# Shaping an antibody against a molybdopterin synthase sulfur carrier

The binder covers a largely helical surface of the molybdopterin synthase sulfur carrier subunit from Micrococcales. Alanines, valines, glycines and a proline make up much of this patch, with polar and charged residues around them.

Target sequence: MATVTVRYFAAARAAAGGLDQETVEADTPESAFAALVATHGPELARVVGISSYLLDGVSLSREALGERVVGAVRIDVLPPFAGG

Starting antibody Fv: VH: DVQLQESGPSLVKPSQTLSLTCSVTGDSITNDIWSWIRKFPGNRLEYMGYVSQNGNPLYNPSLKSRISITRDTSKNQYYLDLNSVTTEDTATYYCANYLAEYWGQGTLVTVSA VL: DIVLTQSPATLSVTPGNSVSLSCRASQSVMFFLHWYQQKSHESPRLLIKFASELESGIPSRFSGSGSGTDFTLSINSVETEDFGMYFCQQILNSSYTFGGGTKLEIK

Structure prediction before any mutation:
């Protein structure tokens, strides 16, 4: 079980009720996202599905979301930018 | 415990509006996202849409402008209206929460002349 | 629209044996996939959420695996109470599509 802090950017913040970040206990990035989607609802699922991710500042691929994390980690959810 | 119960007519004539109510007990409907799902003869399931914690609906594109999902927080109920029904809308209609932890018993609605 | 294809359409099994049911998505749904059981005259029952998370109160003989486009529901040592329909559902996009189902029946 790890302490996972998820930081939300752009559309992910809106989908998470406007929060900048949340902390959950989870074994993997995938289970952390599942818990957060269960809390916030289907728009967060959609946004996570189109986003890229960082784990402690390092690119985290979709294939690696199921890999175990330990300790305290941070995951950034980075949706594609709309221009601005 | 959260419980859901569908109510409404079991028979609707073609071209009419099918209207169903889901009564929720054990929690406030403002605390979750609430769905309508139907099962056609032949065991095909279709997700119809939901109403969110903020009262905003989202609909399956296949139902387009025929569907409306609304709620009344003072009665702790949410509703399905399906316009211009045909015999192809004959199905068992279920209410459920977004994560599908809780389901109503289902109500069979037959569309027949 | 994301299409979910379940196979086989019917699976005959003797109680005590193990089975695997397949769900294939037409495009990636990542881990956003649920599995349901529905017995005759009952409402659907959530078994597995998010591809692999066992729902509370569901027997541990049920398990889910896969991600992306290929998903499997496994039942170790099938019991007589397990016969019925099994459906997968994607929860990634707004159509929230269900698969066509697999009927699990006694051999």
């Amino acid at each position: 079980m790890a302490t996972v802090t998820v930081r939300y950017f752009a559309a992910a913040r809106a989908a998470a009720g406007g929060l900048d970040q949340e902390t959950v206990e989870a074994d993997t990035p995938e289970s952390a996202f599942a818990a957060l989607v269960a809390t916030h609802g289907p728009e967060l699922a959609r946004v996570v599905g189109i986003s890229s991710y960082l784990l402690d500042g390092v690119s985290l691929s979709r294939e690696a979301l199921g890999e175990r994390v330990v300790g305290a980690v941070r995951i950034d959810v980075l949706p594609p930018f709309a221009g601005g | 415990d959260v419980q859901l119960q569908e109510s409404g007519p079991s028979l609707v004539k073609p071209s009419q509006t099918l209207s169903l109510t889901c009564s929720v007990t054990g929690d406030s409907i403002t605390n979750d996202i609430w769905s309508w799902i139907r099962k056609f003869p032949g065991n095909r399931l279709e997700y119809m849409g939901y109403v969110s914690q903020n009262g905003n609906p989202l609909y399956n594109p296949s139902l387009k402008s025929r569907i409306s999902i609304t709620r009344d927080t003072s009665k702790n109920q949410y509703y399905l209206d399906l316009n211009s029904v045909t015999t192809e809308d004959t199905a068992t209609y279920y209410c459920a929460n977004y994560l599908a932890e809780y389901w109503g018993q289902g109500t069979l609605v037959t569309v027949s002349a | 629209d994301i299409v979910l294809t379940q196979s086989p359409a019917t699976l005959s099994v003797t109680p005590g044996n193990s089975v695997s049911l397949s769900c294939r998505a037409s495009q990636s749904v990542m881990f956003f996939l649920h599995w349901y059981q529905q017995k005759s005259h009952e409402s659907p029952r959530l078994l597995i959420k998010f591809a692999s998370e066992l729902e509370s109160g569901i027997p541990s003989r049920f398990s889910g695996s896969g991600s992306g486009t290929d998903f499997t529901l496994s039942i170790n040592s099938v019991e007589t109470e397990d016969f019925g329909m099994y459906f997968c559902q994607q929860i990634l996009n707004s159509s929230y599509t269900f698969g066509g189902g697999t009927k699990l029946e006694i051999k």

HC and LC mark the antibody's heavy and light chains, and CDRs are its binding loops. Numbering is sequential along each chain rather than following an antibody scheme. Every structure and outcome described here is a computational prediction, not a measurement.

At the start, HC Ile33, HC Tyr50, HC Tyr98 and LC Tyr96 gather around target Pro42. HC Leu99 and LC Met30, Phe31, Phe32 and Phe50 cover other target residues between Glu30 and Gly49. Each mutant is built from and compared with the current lead, the best design so far.

## Mutant 1

Q: What happens when HC Tyr98Lys, LC Phe50Asp and LC Leu92Glu put charges into CDRs H3, L2 and L3?

A: The mutant ranks far worse, and the starting design stays. In the lead, HC Tyr98 rests on target Gly41 and Pro42, LC Phe50 covers target Ala34 and Val37, and LC Leu92 grazes target Ala45, Arg46 and Gly49. No reliable complex is predicted for the mutant. Burying charges against largely nonpolar surface is probably costly, though no single replacement can be blamed.

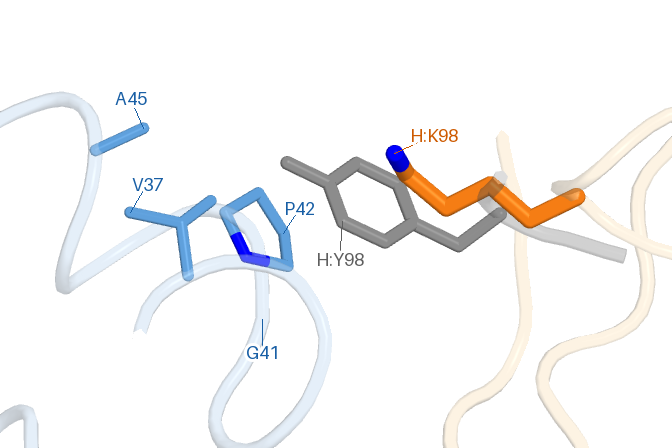
HC Tyr98Lys is overlaid on the earlier pose near target Val37, Gly41, Pro42 and Ala45, with the old side chain gray, the new one orange and target residues blue. Here and below, any dashes link polar atoms that lie close in one sampled model; only those that persist from model to model count as bonds in the text.

## Mutant 2

Q: How does HC Leu99Tyr in CDR-H3 fare together with LC Met30Asn in CDR-L1?

A: The pair ranks far worse and is dropped. HC Leu99 sits against target Ala38 in the lead, and LC Met30 against target Gly49, but the mutant's placement is uncertain. Tyrosine may be too bulky for the first spot, or asparagine too short and polar for the second.

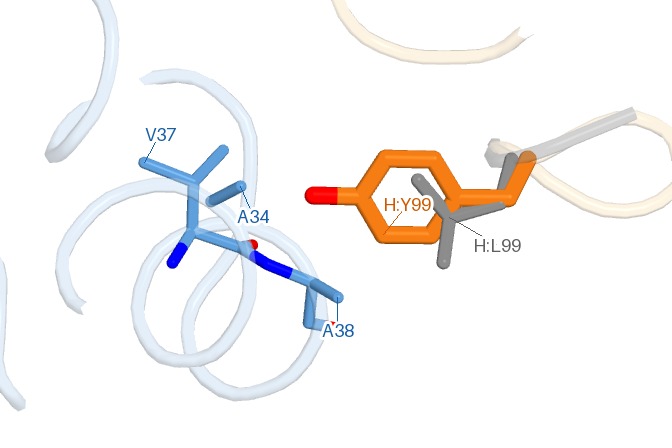
HC Leu99Tyr is overlaid on the earlier pose beside target Ala34, Val37 and Ala38.

## Mutant 3

Q: LC Phe32Leu exchanges one hydrophobic side chain for another in CDR-L1. What is the result?

A: It ranks far worse, so phenylalanine stays. The ring lies across target Ala45 and Val48, and with leucine no convincing binding mode emerges. Hydrophobicity alone seems insufficient: covering these small target side chains may take the reach and broad face of a ring.

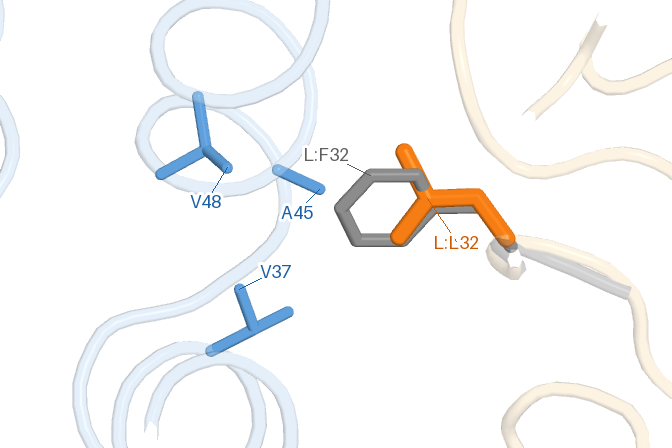
LC Phe32Leu is shown with target Val37, Ala45 and Val48.

## Mutant 4

Q: Where does HC Leu99Asn rank when combined with LC Phe50Tyr?

A: Far worse than the current lead, and neither replacement is kept. The original side chains cover target Ala34, Val37 and Ala38, a nonpolar helix face. Both replacements bring polar groups that may lack partners there, but the predicted complex is too uncertain to show this.

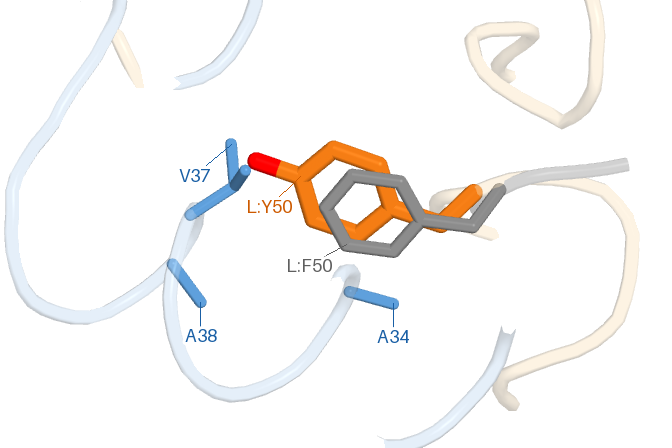
LC Phe50Tyr appears beside target Ala34, Val37 and Ala38.

## Mutant 5

Q: What if HC Leu99Asn is paired with LC Phe50Leu instead?

A: This version also ranks far worse and is discarded. Leucine keeps LC position 50 nonpolar but removes the ring that meets target Ala34 and Val37, and the antibody again has no dependable placement. Since mutants 4 and 5 share HC Leu99Asn, neither isolates the effect of its LC replacement.

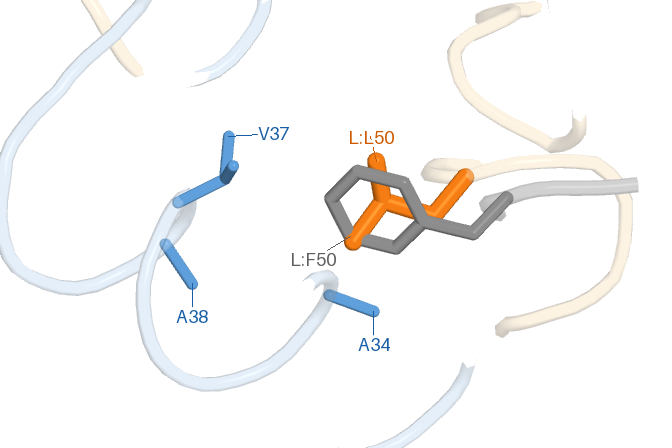
LC Phe50Leu is drawn with target Ala34, Val37 and Ala38.

## Mutant 6

Q: What does LC Glu53Met, in CDR-L2, do to the ranking?

A: The mutant ranks better and becomes the current lead. Glutamate only brushes target Ser31 and Ala34, and methionine only brushes Ala34, so added contact does not explain the gain. Removing a negative charge from the edge of the interface may help, perhaps because this target helix carries Glu30.

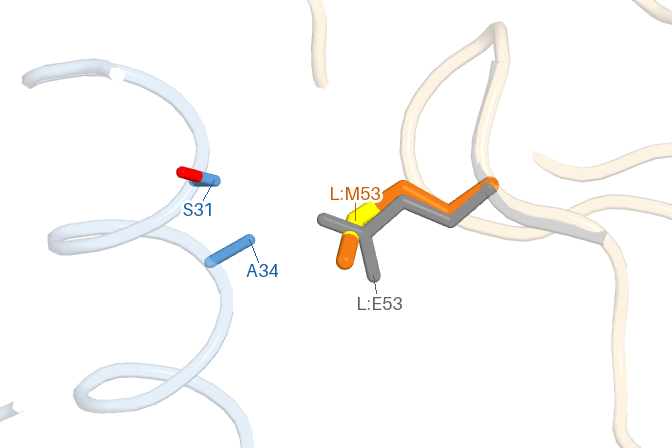
LC Glu53Met is shown near target Ser31 and Ala34.

## Mutant 7

Q: HC Tyr98Phe removes a hydroxyl group from CDR-H3. How does the design respond?

A: It ranks far worse, and the lead is unchanged. Tyrosine lies against target Gly41 and Pro42, and phenylalanine could in principle do likewise, yet this mutant yields no trustworthy complex. The contacts do not explain the drop. The hydroxyl may matter indirectly, given this particular set of neighboring side chains.

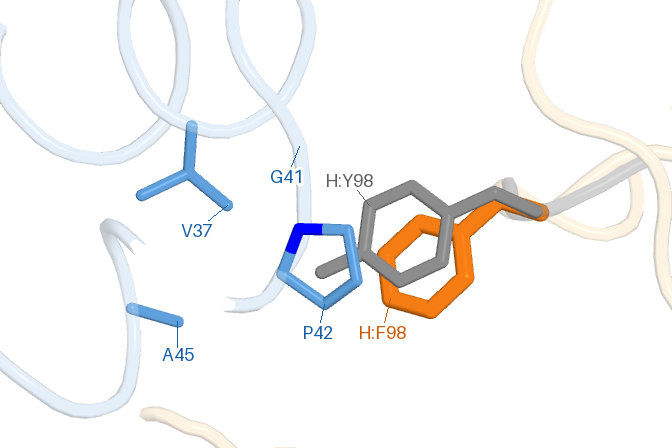
HC Tyr98Phe appears with target Val37, Gly41, Pro42 and Ala45.

## Mutant 8

Q: What comes of enlarging a CDR-H2 ring through HC Tyr50Trp?

A: Tryptophan ranks far worse and is not adopted. HC Tyr50 helps enclose target Pro42, whereas the mutant cannot be placed reliably. With several antibody side chains sharing that proline, the larger ring plausibly lacks room.

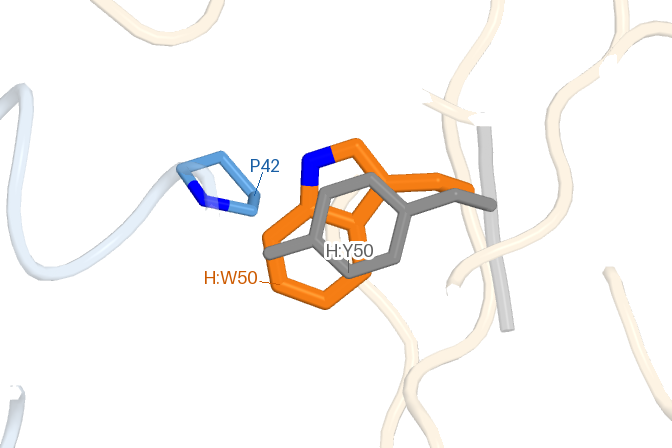
HC Tyr50Trp is drawn beside target Pro42.

## Mutant 9

Q: How does LC Met53Gln compare with the current lead?

A: It ranks better and takes over as the lead. Glutamine lightly touches target Ser31 and Ala34, much as the original glutamate does, while methionine reaches only Ala34. Glutamine resembles glutamate in shape but has no charge, so the series suggests that this rim position suits a neutral side chain, preferably one comfortable in water.

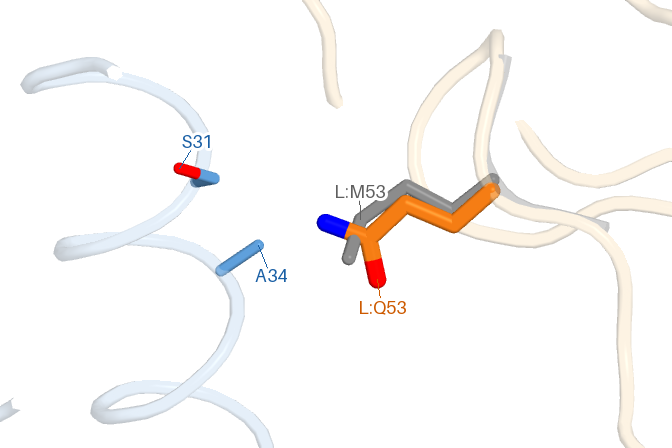
LC Met53Gln is shown with target Ser31 and Ala34.

## Mutant 10

Q: What is the effect of HC Ile33Tyr in CDR-H1?

A: The mutant ranks about the same, so the lead keeps isoleucine. In that lead, HC Ile33 only skims target His40, Gly41 and Pro42. Tyrosine settles against Gly41 and Pro42 and hydrogen-bonds to the His40 backbone. These closer contacts bring no clear gain, perhaps because accommodating the ring has an offsetting cost.

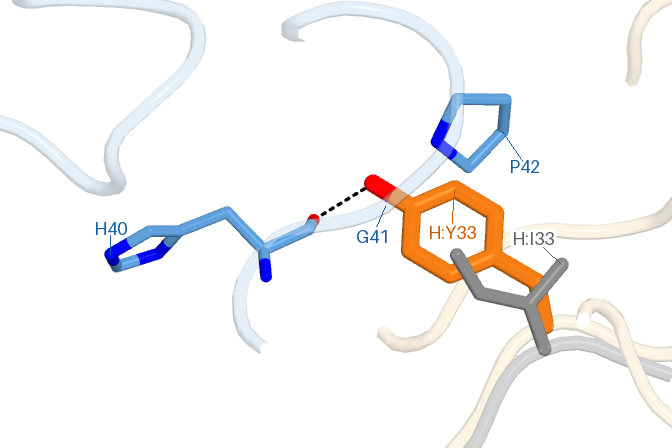
HC Ile33Tyr appears near target His40, Gly41 and Pro42.

## Mutant 11

Q: How do HC Tyr98Gly, LC Phe50Asp and, in CDR-L3, LC Tyr96Ser fare together?

A: They rank far worse, and none is retained. The replacements remove rings from target Gly41 and Pro42 and from target Ala34 and Val37, although LC Tyr96 meets Pro42 only lightly in this lead. The prediction offers no credible arrangement afterward. Lost nonpolar coverage is a likely cause, and glycine may also loosen CDR-H3.

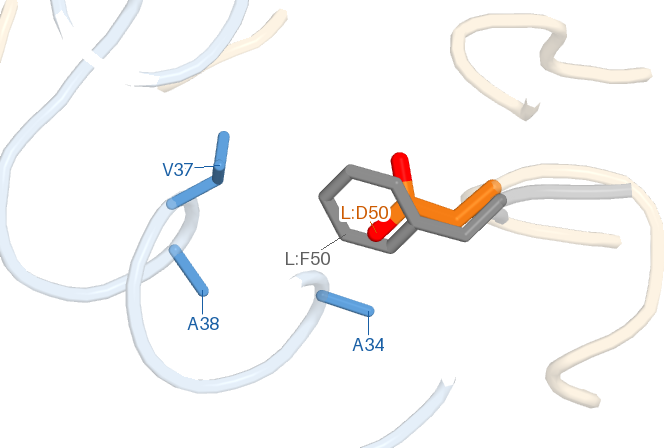
LC Phe50Asp is overlaid on the earlier pose by target Ala34, Val37 and Ala38.

## Mutant 12

Q: What follows from HC Gln53Lys in CDR-H2 plus LC Asn93Gly in CDR-L3?

A: This mutant ranks better, and both replacements carry forward. HC Gln53 merely grazes target Thr39 and His40, whereas the longer lysine donates a hydrogen bond to the Thr39 backbone. LC position 93 has no persistent target contact before or after. The new bond is an appealing explanation, but glycine could also help by reshaping its loop.

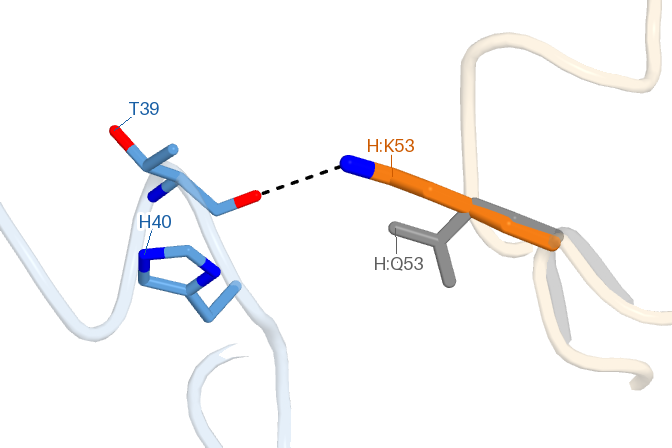
HC Gln53Lys is drawn with target Thr39 and His40.

## Mutant 13

Q: Where do HC Ile33Tyr, LC Phe32Leu and the CDR-L3 replacement LC Ser94Asn leave the design?

A: It ranks far worse, and the lead stands. HC Tyr33 extends its position's contact from target Pro42 to Gly41 and Glu43, hydrogen-bonding to the latter. LC Asn94 bonds to target Arg46, where serine has no lasting contact, and LC Leu92 settles onto target Gly49.

However, LC Leu32 keeps only target Ala45, giving up the phenylalanine's contacts with Val37 and Val48, and LC Tyr96 loses its packing against target Pro42. The lost nonpolar contacts probably outweigh the new hydrogen bonds.

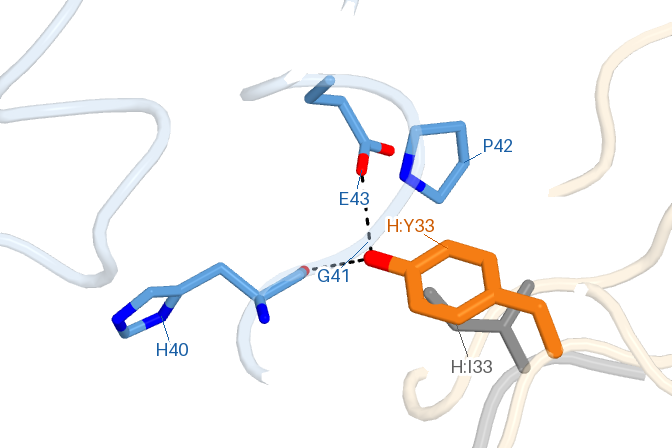
HC Ile33Tyr is shown with target His40, Gly41, Pro42 and Glu43.

## Mutant 14

Q: What about HC Ile33Tyr and LC Phe32Leu without the third replacement?

A: Again the mutant ranks far worse and is set aside, so the drop does not require LC Ser94Asn. HC Tyr33 and LC Leu92 make the same gains, and HC Tyr50 adds a hydrogen bond to target Glu43, but LC Leu32 still misses target Val37 and Val48. Tested singly in earlier leads, HC Ile33Tyr is neutral and LC Phe32Leu very damaging, which points to the leucine.

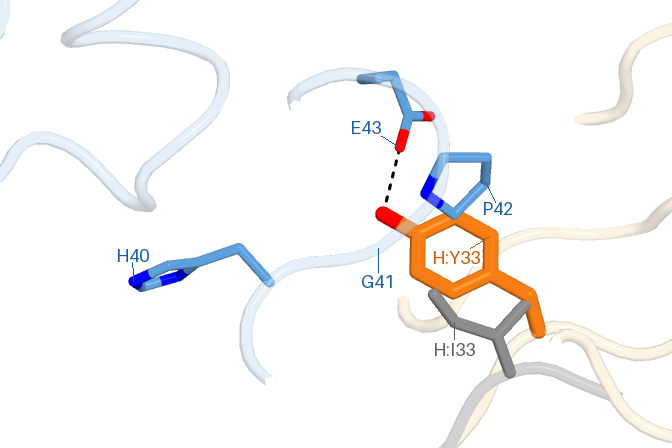
HC Ile33Tyr appears in this mutant beside target His40, Gly41, Pro42 and Glu43.

## Mutant 15

Q: How does HC Tyr50Asp rank on its own?

A: Far worse, so tyrosine remains. The ring presses against target Pro42, while the short aspartate scarcely reaches it, and its charge may be unwelcome near target Glu43. Taken with the tryptophan result, this suggests a position that suits a ring of about tyrosine's size.

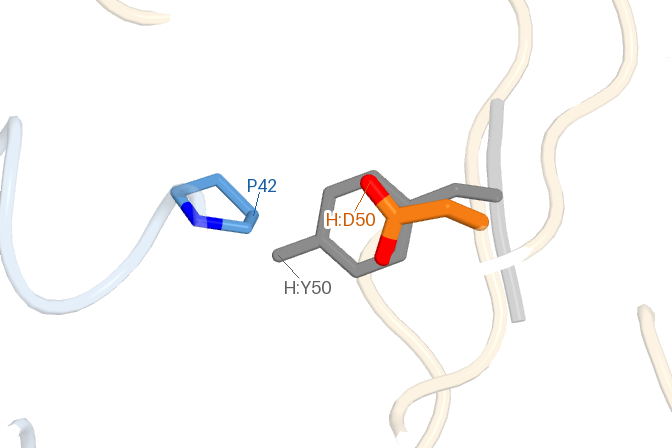
HC Tyr50Asp is shown next to target Pro42.

## Mutant 16

Q: LC Phe31His swaps one ring for another in CDR-L1. What is the outcome?

A: Histidine ranks far worse and is not carried forward. Phenylalanine nestles against target Glu30, Phe33 and Ala34, but the mutant's position on the target is unresolved. A smaller, more polar ring is presumably a poor match for the nonpolar Phe33 and Ala34.

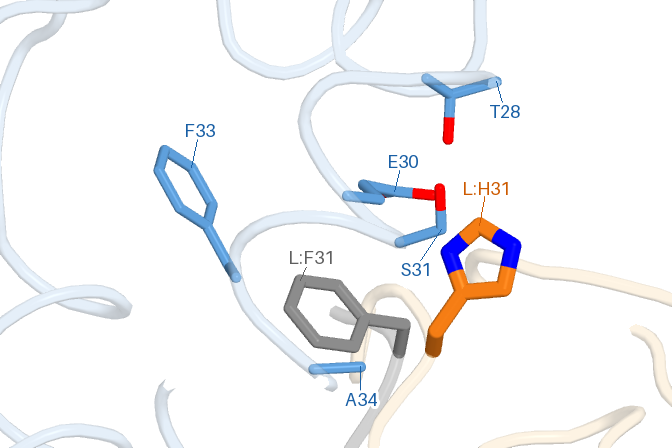
LC Phe31His is drawn with target Thr28, Glu30, Ser31, Phe33 and Ala34.

## Mutant 17

Q: What happens when HC Ile33Tyr, HC Tyr98Phe and LC Tyr96Met arrive together?

A: The combination ranks better and becomes the current lead. Where isoleucine rests only on target Pro42, HC Tyr33 lies against Gly41, Pro42 and Glu43 and hydrogen-bonds to Glu43 and the His40 backbone. HC Phe98 keeps target Gly41 and Pro42 and adds Val37, while LC Met96 preserves the Pro42 contact. Elsewhere, HC Tyr50 gains hydrogen bonds to target Glu43 and Arg46, and LC Phe50 reaches target Ala38.

Alone in earlier leads, HC Ile33Tyr is neutral and HC Tyr98Phe far worse, so context appears decisive. Flexible methionine may let the rings resettle around the proline, but no replacement can take sole credit.

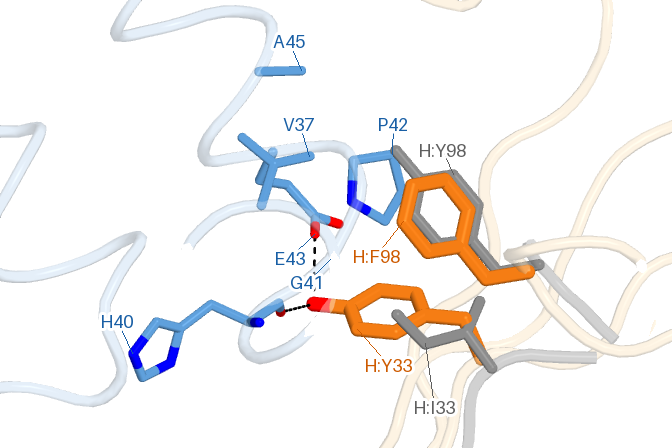
HC Tyr98Phe and HC Ile33Tyr are shown with target Val37, His40, Gly41, Pro42, Glu43 and Ala45.

## Mutant 18

Q: What does LC Phe50Tyr do as a single replacement?

A: It ranks far worse, leaving the lead intact. Tyrosine still covers target Ala34 and Val37 but loses Ala38, and HC Tyr33 no longer packs against target Glu43. The hydroxyl may fit poorly on this nonpolar helix face and shift the antibody enough to disturb the other chain's contacts.

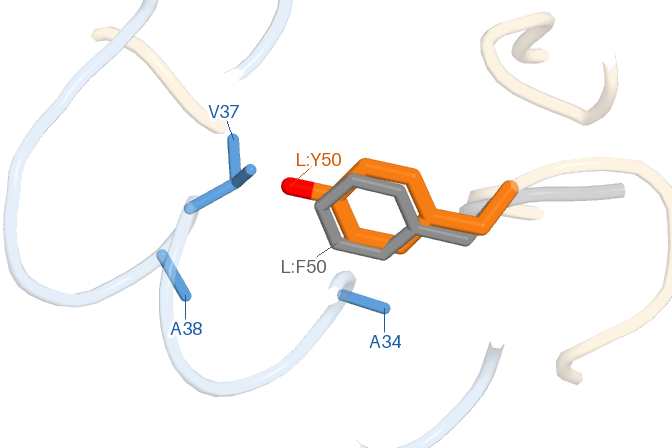
LC Phe50Tyr is drawn near target Ala34, Val37 and Ala38.

## The final design

Mutant 17 is the best overall, ranking far better than the start and having a confidently predicted interface. It carries HC Ile33Tyr, Gln53Lys and Tyr98Phe, with LC Glu53Gln, Asn93Gly and Tyr96Met.

Final sequence: VH: DVQLQESGPSLVKPSQTLSLTCSVTGDSITNDYWSWIRKFPGNRLEYMGYVSKNGNPLYNPSLKSRISITRDTSKNQYYLDLNSVTTEDTATYYCANFLAEYWGQGTLVTVSA VL: DIVLTQSPATLSVTPGNSVSLSCRASQSVMFFLHWYQQKSHESPRLLIKFASQLESGIPSRFSGSGSGTDFTLSINSVETEDFGMYFCQQILGSSMTFGGGTKLEIK

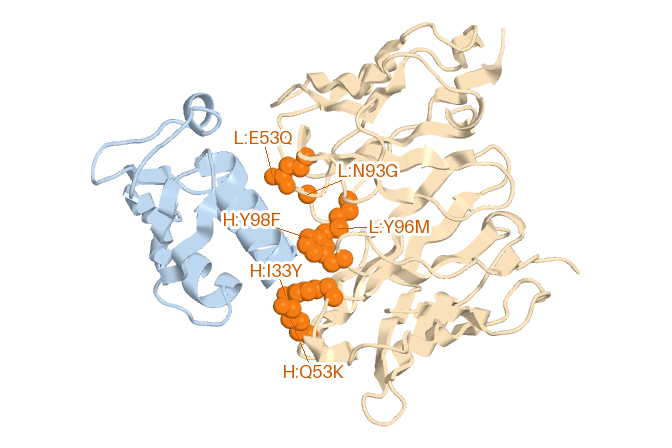
The whole final complex shows the target in pale blue, the binder in pale orange and side chains that differ from the start as orange spheres.

## What this target wants from a binder

The predictions favor phenylalanines at LC 31, 32 and 50, covering target Phe33, Ala34, Val37, Ala38, Ala45 and Val48. Nonpolar HC Leu99 and LC Met30 accompany them, though neither is tested alone.

Around target Pro42, the favored set is HC Tyr33, HC Tyr50, HC Phe98 and LC Met96, best treated as a unit. Its tyrosines combine packing with hydrogen bonds to the target's His40 backbone, Glu43 and Arg46. At the rim, the predictions prefer neutral, polar glutamine at LC 53, and HC Lys53 reaching the target Thr39 backbone, introduced together with LC Gly93.

They disfavor charges on the nonpolar patch, smaller side chains at LC 31 or 32, a hydroxyl at LC 50, and tryptophan or aspartate at HC 50. Extra hydrogen bonds are not predicted to make up for lost aromatic packing.